# A minibinder for a bacterial phospholipase/carboxylesterase/thioesterase domain protein

Target sequence: MSFVLSCTMSDRIAAVGLVAAAHLLPWEWCTDRRPVPMIAFHGTADPEVPYNGGRTWVAPERFPSIPTWTANWARRNRCAPNPLDSAVAADVIRRAYTNCADDAAVVLYTVRGGGHTWPGGKPLPQWFAGRTTQSIDATSLMWAFFREHPLRRHAS

Starting binder sequence (85 residues): QYSFMVIFFFYDDDDDNYVAVAAYRDEDGNLVFAFYNDNMKLIAVATIDKDGKPSVEVYSDDKVDVSLGGFVFTIDDGDFTIKRR

Backbone model:
Amino acid sequence: MSFVLSCTMSDRIAAVGLVAAAHLLPWEWCTDRRPVPMIAFHGTADPEVPYNGGRTWVAPERFPSIPTWTANWARRNRCAPNPLDSAVAADVIRRAYTNCADDAAVVLYTVRGGGHTWPGGKPLPQWFAGRTTQSIDATSLMWAFFREHPLRRHAS
Amino acid sequence: QYSFMVIFFFYDDDDDNYVAVAAYRDEDGNLVFAFYNDNMKLIAVATIDKDGKPSVEVYSDDKVDVSLGGFVFTIDDGDFTIKRR
């Protein structure tokens, strides 16, 4: 049985983190309009989920590039349209969308030459899954992001 | 080893705490939900096999009440239940 996560977000989701997993949340089919902070990590040489879009097992002809998918998430969060790019390592660019509704920031870490891997995790055989960068630790960055974005349940 | 992960950061109203849920597919094609407390400690794992049969392993007394992926997961006093919506 194929698995695709529902993109109808619970009111209890404070933030979402993705590692090479945008295809599990086919956001363009979502009906959820609540701004949800999101942090994502993706390698430009990912053979399983192409960074530049195209075929996946979920949306073989219509999945957008990861940068476009991320920008669409930021637009739904009503962020300012122009992101800030910063080099956080020789092989890693951080793209941040801010000035969003409910401070629901959207952040993408792009790993140049990275494969379908967890940044800072154990290296996989590179010929099968590609290169795993050790320049950043996705787990640590993700938890820091989550702590900055507690759930905003109270309207003032 | 070729799995990938979405992590949902949930707020638990009952305990005024957060739970992180990692959702991924393991190398056998099983759907895995791993539950972490707000100190990044693993507290439970639910595995749904290809036939939809659940199995669970609990590592902590932490409480969980989470709806994700068409399932409702409840952990209370070390009792772990999974229900379909």

The site centred on a strand of the target, A14 to V19. The binder's first strand, M5 to Y11, lay alongside it, making backbone hydrogen bonds to target R12, A14, A15, G17 and V19. Around this pairing lay the target's W118, a helix bearing M142, W143 and F146, and a loop containing P150 and L151.

All structures and binding effects here were computed, and none was measured. Each round made mutations in the binder and compared the result with the running best, initially the starting design.

## The paired strand and its flanks

Round 1 made Y11Q and L31F. Binder Y11 had bonded to the backbone of target R12 and packed against L151 and R153, while binder L31 touched target F3. This form was predicted to grip the target less tightly and was set aside. Q11 kept the backbone bond and L151 but lost R153, and F31 still met F3. Losing the broad tyrosine ring may have mattered, though either mutation could have been responsible.

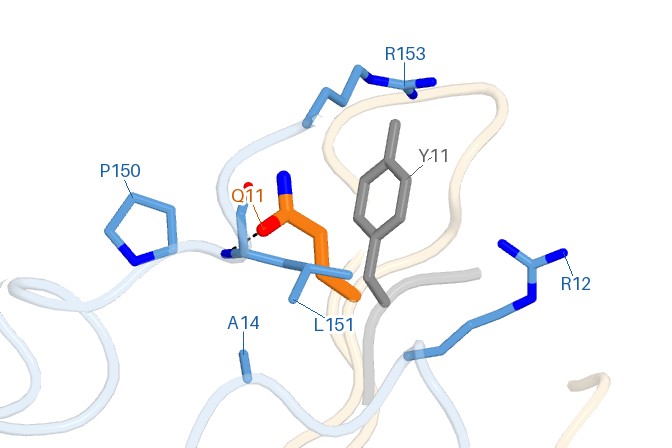
Y11Q near target R12, L151 and R153, with the old side chain gray, the new one orange and target residues blue. The close-ups each come from a single predicted structure, whose polar contacts are dashed; the discussion ignores those that don't recur across predictions.

Round 2 combined F9D, F10W and D13S. Binder F9 had paired with target A14 and A15 and packed against them and F146. Binder F10 lay on target R12 and I13, and binder D13 formed a salt bridge with target R153. The predicted verdict was a greatly impaired binder, which was dropped. No reliable bound structure emerged. A charge beside target F146 could have been costly, as could the larger ring or the loss of the salt bridge.

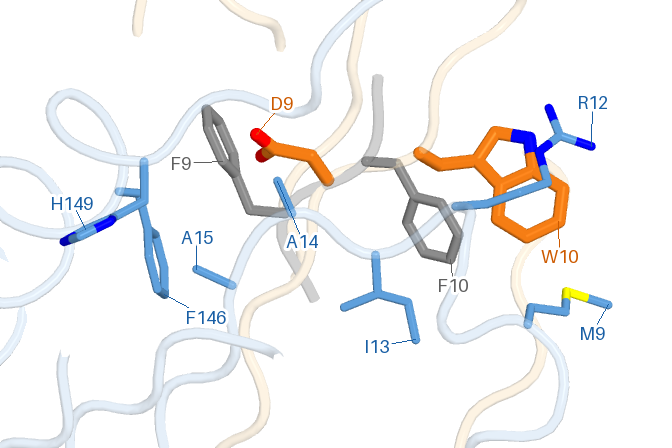
F9D and F10W near target R12, I13, A14, A15 and F146.

Round 3 tried K50W, at a binder loop position with no lasting target contact. With this mutation, the binder appeared in the model to bind about as tightly, so K50 stayed. The tryptophan reached target M1, but touching a probably mobile chain end evidently added little.

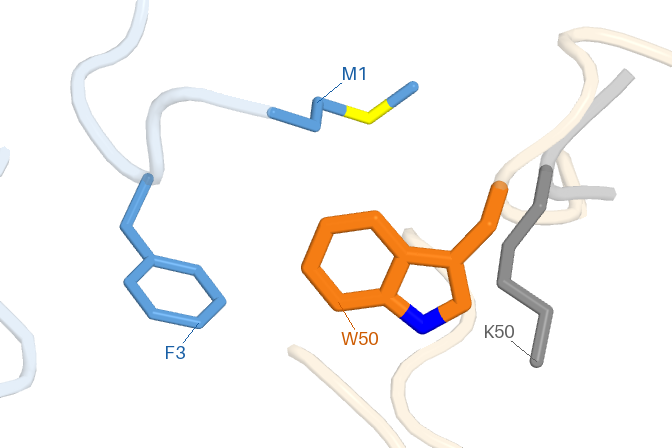
K50W near target M1 and F3.

Round 4 introduced F9L, F10E and D13P, again replacing the binder's two rings by target R12 to A15 and F146, and its salt bridge to R153. This form was predicted to hold the target less tightly and was discarded. Its placement on the target was too uncertain to read contacts from. Glutamate offers less nonpolar surface than phenylalanine, and proline restricts a loop, but the cause remained unresolved.

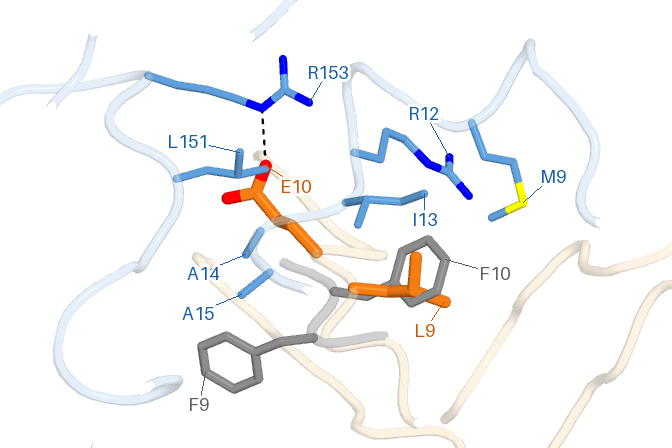
F9L and F10E near target R12, I13, A14 and A15.

Round 5 made Y2I and I7L. Binder Y2 had rested on target F128 and A129, while binder I7 paired with target G17 and packed against M142 and F146. The computed verdict was an impaired binder, and neither mutation was kept. Both positions retained their partners, and I2 added target H116, so the contacts did not explain the result. One possibility is that leucine suits a strand less well than β-branched isoleucine.

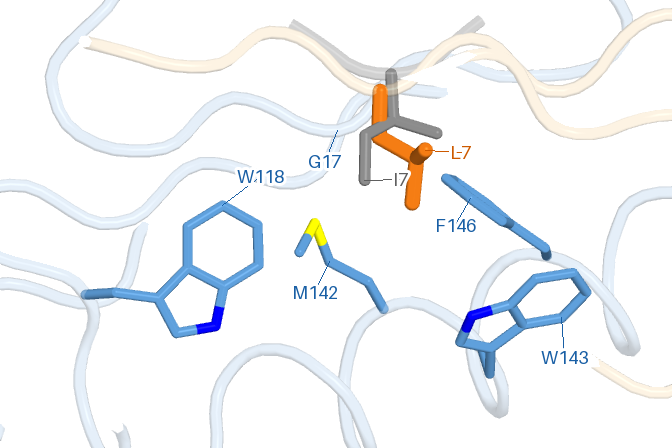
I7L near target G17, M142 and F146.

## The binder's loops and the target's W143 helix

Round 6 tested D15N, in a binder loop where aspartate had no persistent target contact. With D15N, the binder was predicted to bind more tightly, and it became the running best. Asparagine made no persistent contact either. Removing a charge from this very acidic loop may have eased repulsion within the binder.

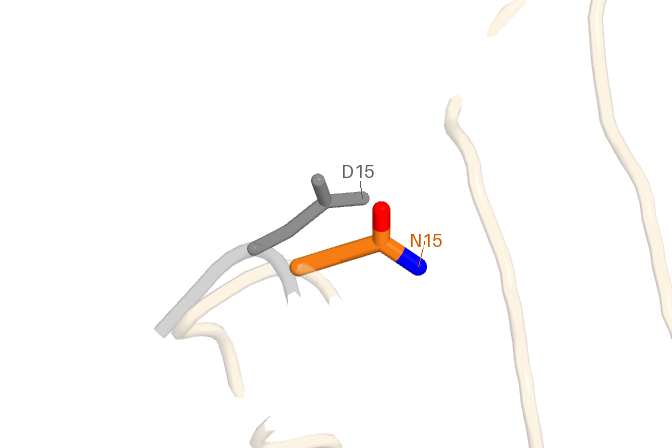
D15N, with no target residue close enough to be drawn.

Round 7 brought together Q1M, Y18Q and M40F. Binder Q1 had grazed target E48, and binder M40 lay against target W143. Binder Y18 packed on target P150 and hydrogen-bonded to the backbone of L151. This form was predicted to grip far less tightly and was abandoned.

Binder M1 and Q18 made no lasting contacts, while F40 touched target T139 and W143. The binder shifted, gaining some packing elsewhere, but its M5 lost both the backbone bond to target V19 and the contact with W118. Losing the tyrosine anchor or adding a rigid ring at position 40 may have disturbed the pairing.

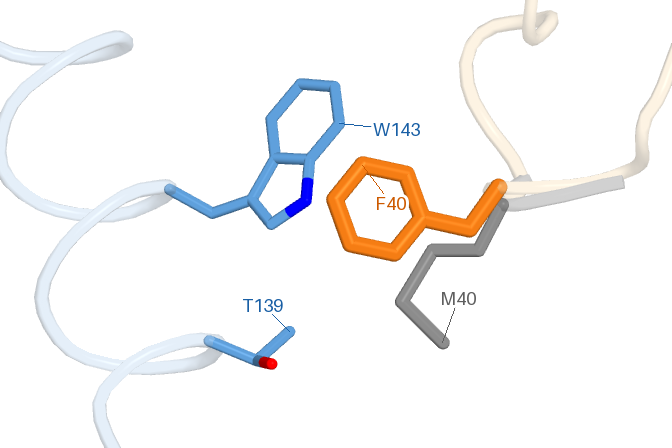
M40F near target T139 and W143, with the old binder laid onto the new pose.

Round 8 made M5A, F9P and M40E. Binder M5 had paired with target V19 and touched W118, binder F9 paired with target A14 and A15 beside F146, and binder M40 touched target W143. The modelled verdict was a severely impaired binder, so the running best stood. No trustworthy complex was obtained. Proline lacks the backbone NH used in strand pairing, making F9P a plausible cause, although glutamate may also have suited target W143 poorly.

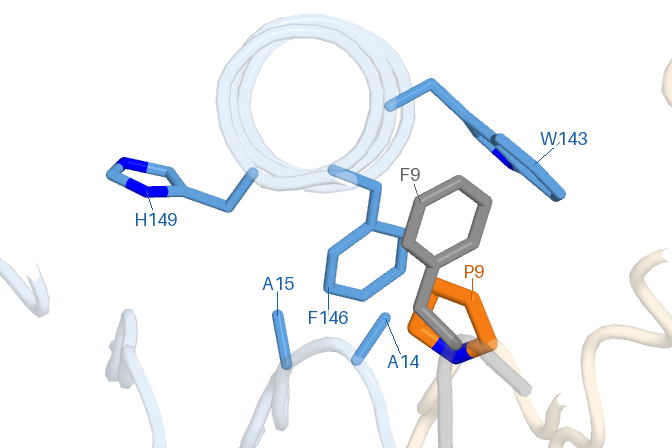
F9P near target A14, A15 and F146.

## Along the target strand and beside W118

Round 9 combined Y2P, I7V and F9N. In the running best, binder Y2 had no stable contact. Binder I7 packed on target G17, W118, M142 and F146, and binder F9 on target A14, A15 and F146. With these mutations, predicted binding was about as tight, and they were not adopted.

P2 also stayed clear of the target. V7 and N9 kept their backbone bonds with less packing, V7 against target M142 and F146 and N9 against F146, while binder V6 lost target L25. This suggested that position 9 could do without a ring if the strand stayed paired.

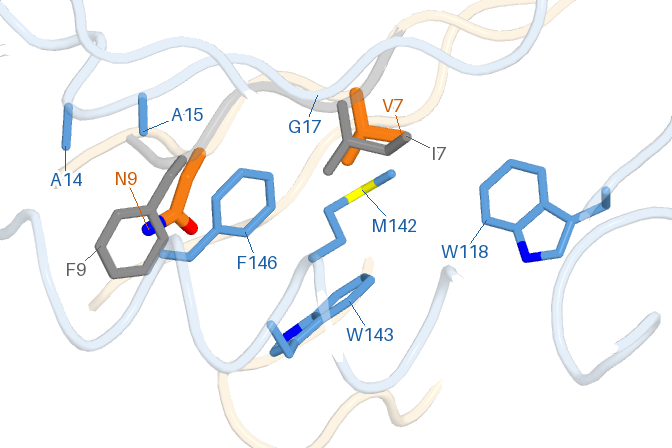
F9N and I7V near target A14, A15, G17, M142 and F146.

Round 10 paired M5A with I7V. Binder M5 and I7 had both touched target W118 while bonding to the backbones of V19 and G17, respectively. This form was predicted to grip more tightly and became the running best. Both backbone bonds survived, with A5 still touching target W118 and V7 still on M142 and F146. Smaller side chains may have let the strands settle together more easily, though neither mutation was tested alone.

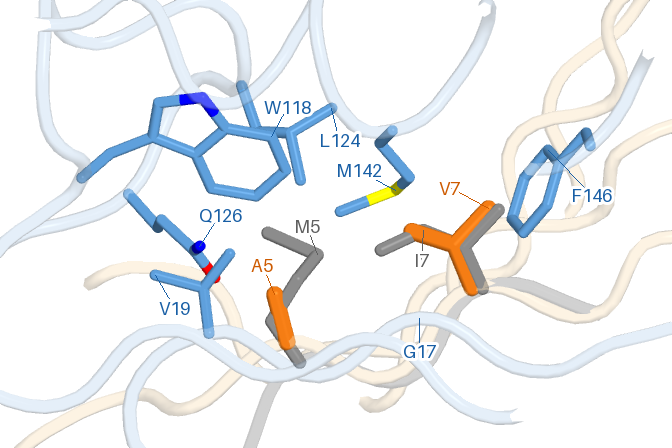
M5A and I7V near target G17, V19, W118, M142 and F146.

Round 11 made F4L and Y11A. Binder F4 had packed on target F3, H23 and L24, and binder Y11 on target L151 while bonding to the R12 backbone. The predicted verdict was an impaired binder, which was not kept. L4 moved to target A20 and H116, while A11 retained both partners. As in round 1, a smaller residue at position 11 accompanied a decline, hinting that the ring was useful, but another mutation was present each time.

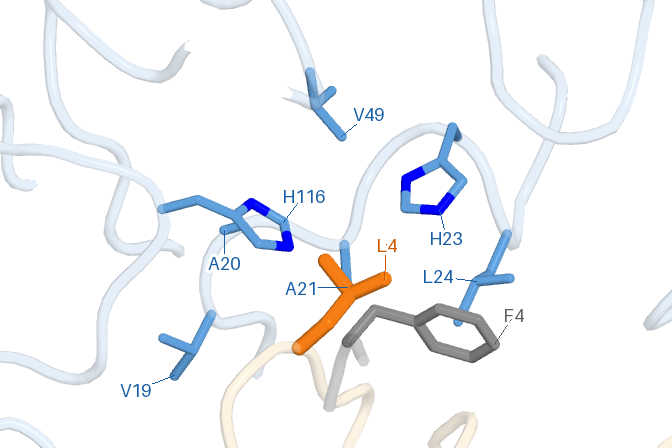
F4L near target A20, H23, L24 and H116.

Round 12 tried Y2P, F9N and F10Y. Binder Y2 had only brushed target W57 and H116. Binder F9 lay on target A14, A15 and F146, and binder F10 on target R12 and I13. With this trio, the binder appeared in the model to bind more tightly, and it took over as the running best.

P2 brushed target H116 and F128, N9 kept its backbone bonds and touched A15 and F146, and Y10 packed on R12 alone. The contacts offered no clear reason for the gain.

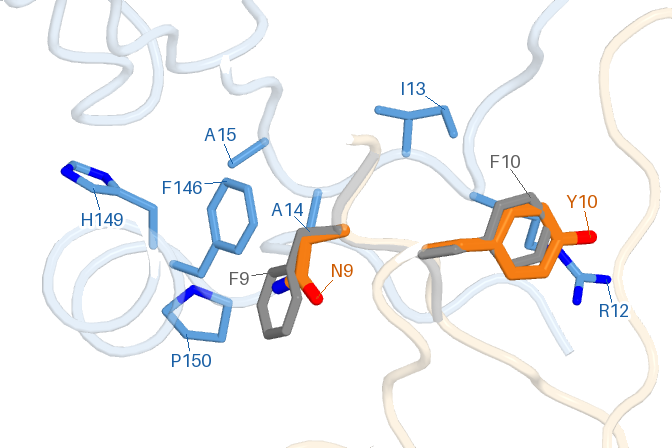
F9N and F10Y near target R12, I13, A14, A15 and F146.

Round 13 made the single reversion Y10F, where the binder's tyrosine had rested on target R12. The Y10F form was predicted to grip less tightly, so tyrosine stayed. This happened even though F10 regained target I13, binder Q1 and P2 reached target W118, and binder F4 packed on target A20. The comparison isolated a benefit from the hydroxyl, perhaps because a polar ring tip suits the surroundings of an arginine. More contacts did not guarantee better predicted binding.

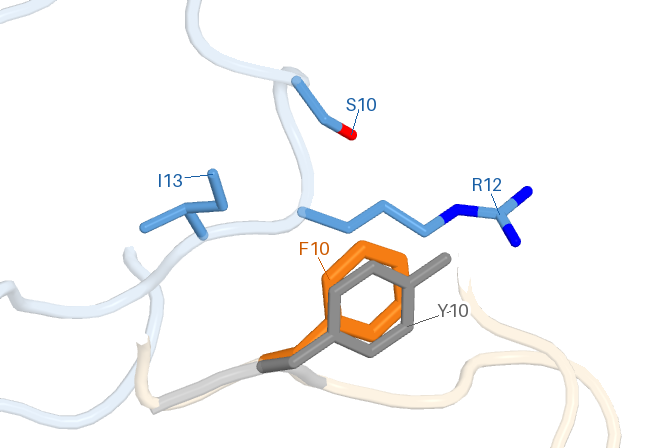
Y10F near target R12 and I13.

## The rim and the face of the binder's sheet

Round 14 combined Y18F, A23E and L68M. Binder Y18 had packed on target A14 and P150 and hydrogen-bonded to the L151 backbone. Binder A23 skimmed target L5, and binder L68 touched target M9. The computed verdict was a greatly impaired binder, and it was dropped.

F18 and E23 held no lasting contacts, and M68 moved to target L5. Phenylalanine lacks the hydroxyl, and glutamine in round 7 lacked the ring, so this anchor may need both. The accompanying mutations leave that uncertain.

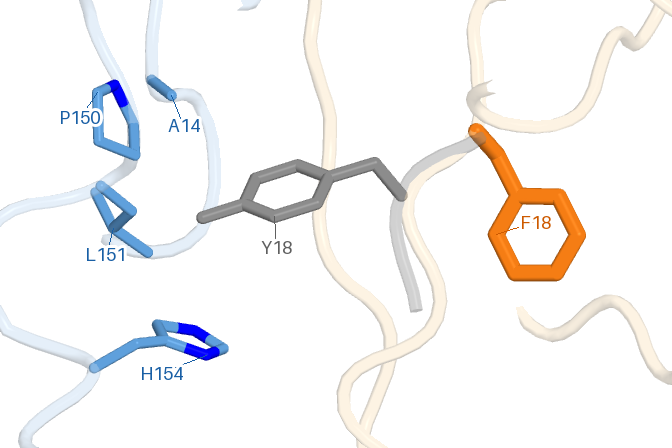
Y18F near target A14, P150 and L151.

Round 15 introduced F4H and A22M. Binder F4 had only light contact with target V19, A20, A21, L24 and H116, and binder A22 had no consistent partner. With these mutations, the binder was predicted to bind more tightly and became the running best.

H4 packed on target A20 and H116 and hydrogen-bonded to H116, while M22 reached target W118. Binder Q1 and P2 also settled on W118, and binder S3 on H116. A hydrogen-bonding ring and a long, flexible nonpolar side chain probably suited this loop, though their contributions were not separated.

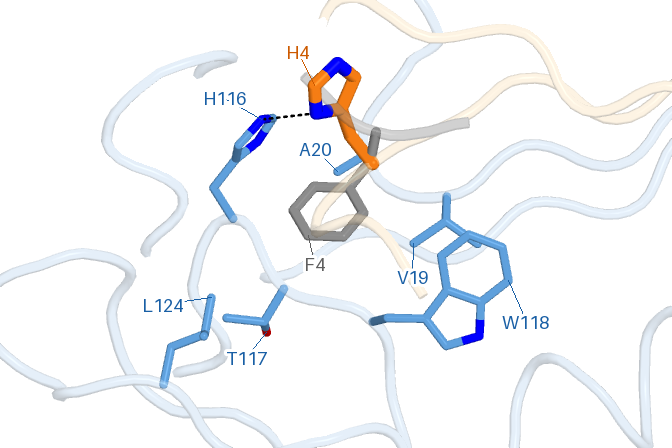
F4H near target A20, H116 and W118.

Round 16 made F8Y and M40R. Binder F8 had nestled against target F3, I13 and V16, and binder M40 against target W143. This form was predicted to grip far less tightly and was set aside.

The binder shifted, with Y8 making a backbone hydrogen bond to target H116 and R40 lying on W57. Binder V6 lost target L18, and binder A20 lost target W143. A hydroxyl in a nonpolar patch, or a charge in place of methionine, could have displaced it.

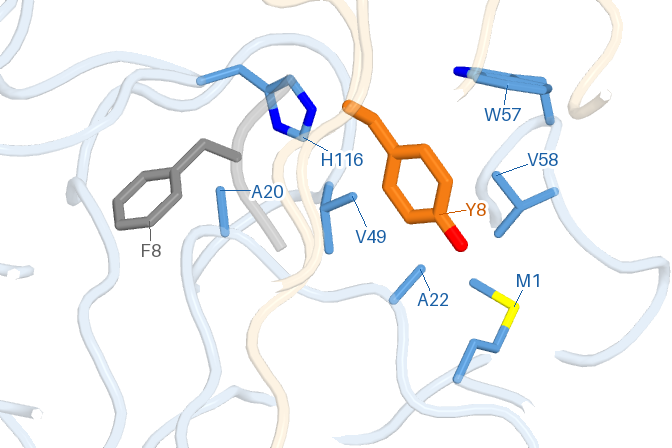
F8Y near target H116 and W57, with the old binder laid onto the new pose.

## What this target wants from a binder

The best design came from round 15 and carried Y2P, F4H, M5A, I7V, F9N, F10Y, D15N and A22M. Its predicted binding was far better than that of the starting design, and its interface was modelled with confidence.

Final binder sequence: QPSHAVVFNYYDDDNDNYVAVMAYRDEDGNLVFAFYNDNMKLIAVATIDKDGKPSVEVYSDDKVDVSLGGFVFTIDDGDFTIKRR

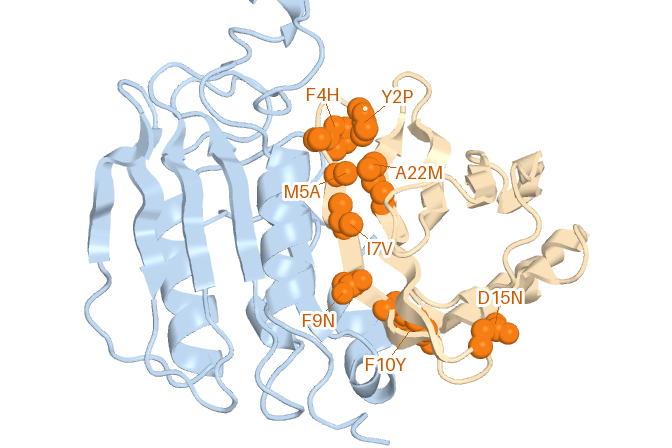
The whole final complex, with the target pale blue, the binder pale orange and side chains that differ from the start shown as orange spheres.

The predictions favor a binder strand whose positions 5, 7, 9 and 11 pair with the target backbone from V19 to R12. Small nonpolar residues suited binder positions 5 and 7, facing target W118, M142 and F146, and asparagine sufficed at 9. Binder V6 covered target L18, L24 and L25, while binder F8 covered target F3, I13 and V16.

At one end, the predictions favor tyrosines at binder positions 10, 11 and 18, against target R12, L151 with H154, and P150 with L151, respectively. Only position 10 was tested alone. At the other end, they favor binder H4 together with M22, against target H116 and W118. They also support keeping binder M40 on target W143 and a neutral asparagine at binder position 15.

The predictions discourage proline or aspartate at binder position 9, a hydroxyl at 8, loss of the tyrosine at 11 or 18, and charge or a rigid ring at 40. Each of these warnings rests on combined mutations and remains tentative.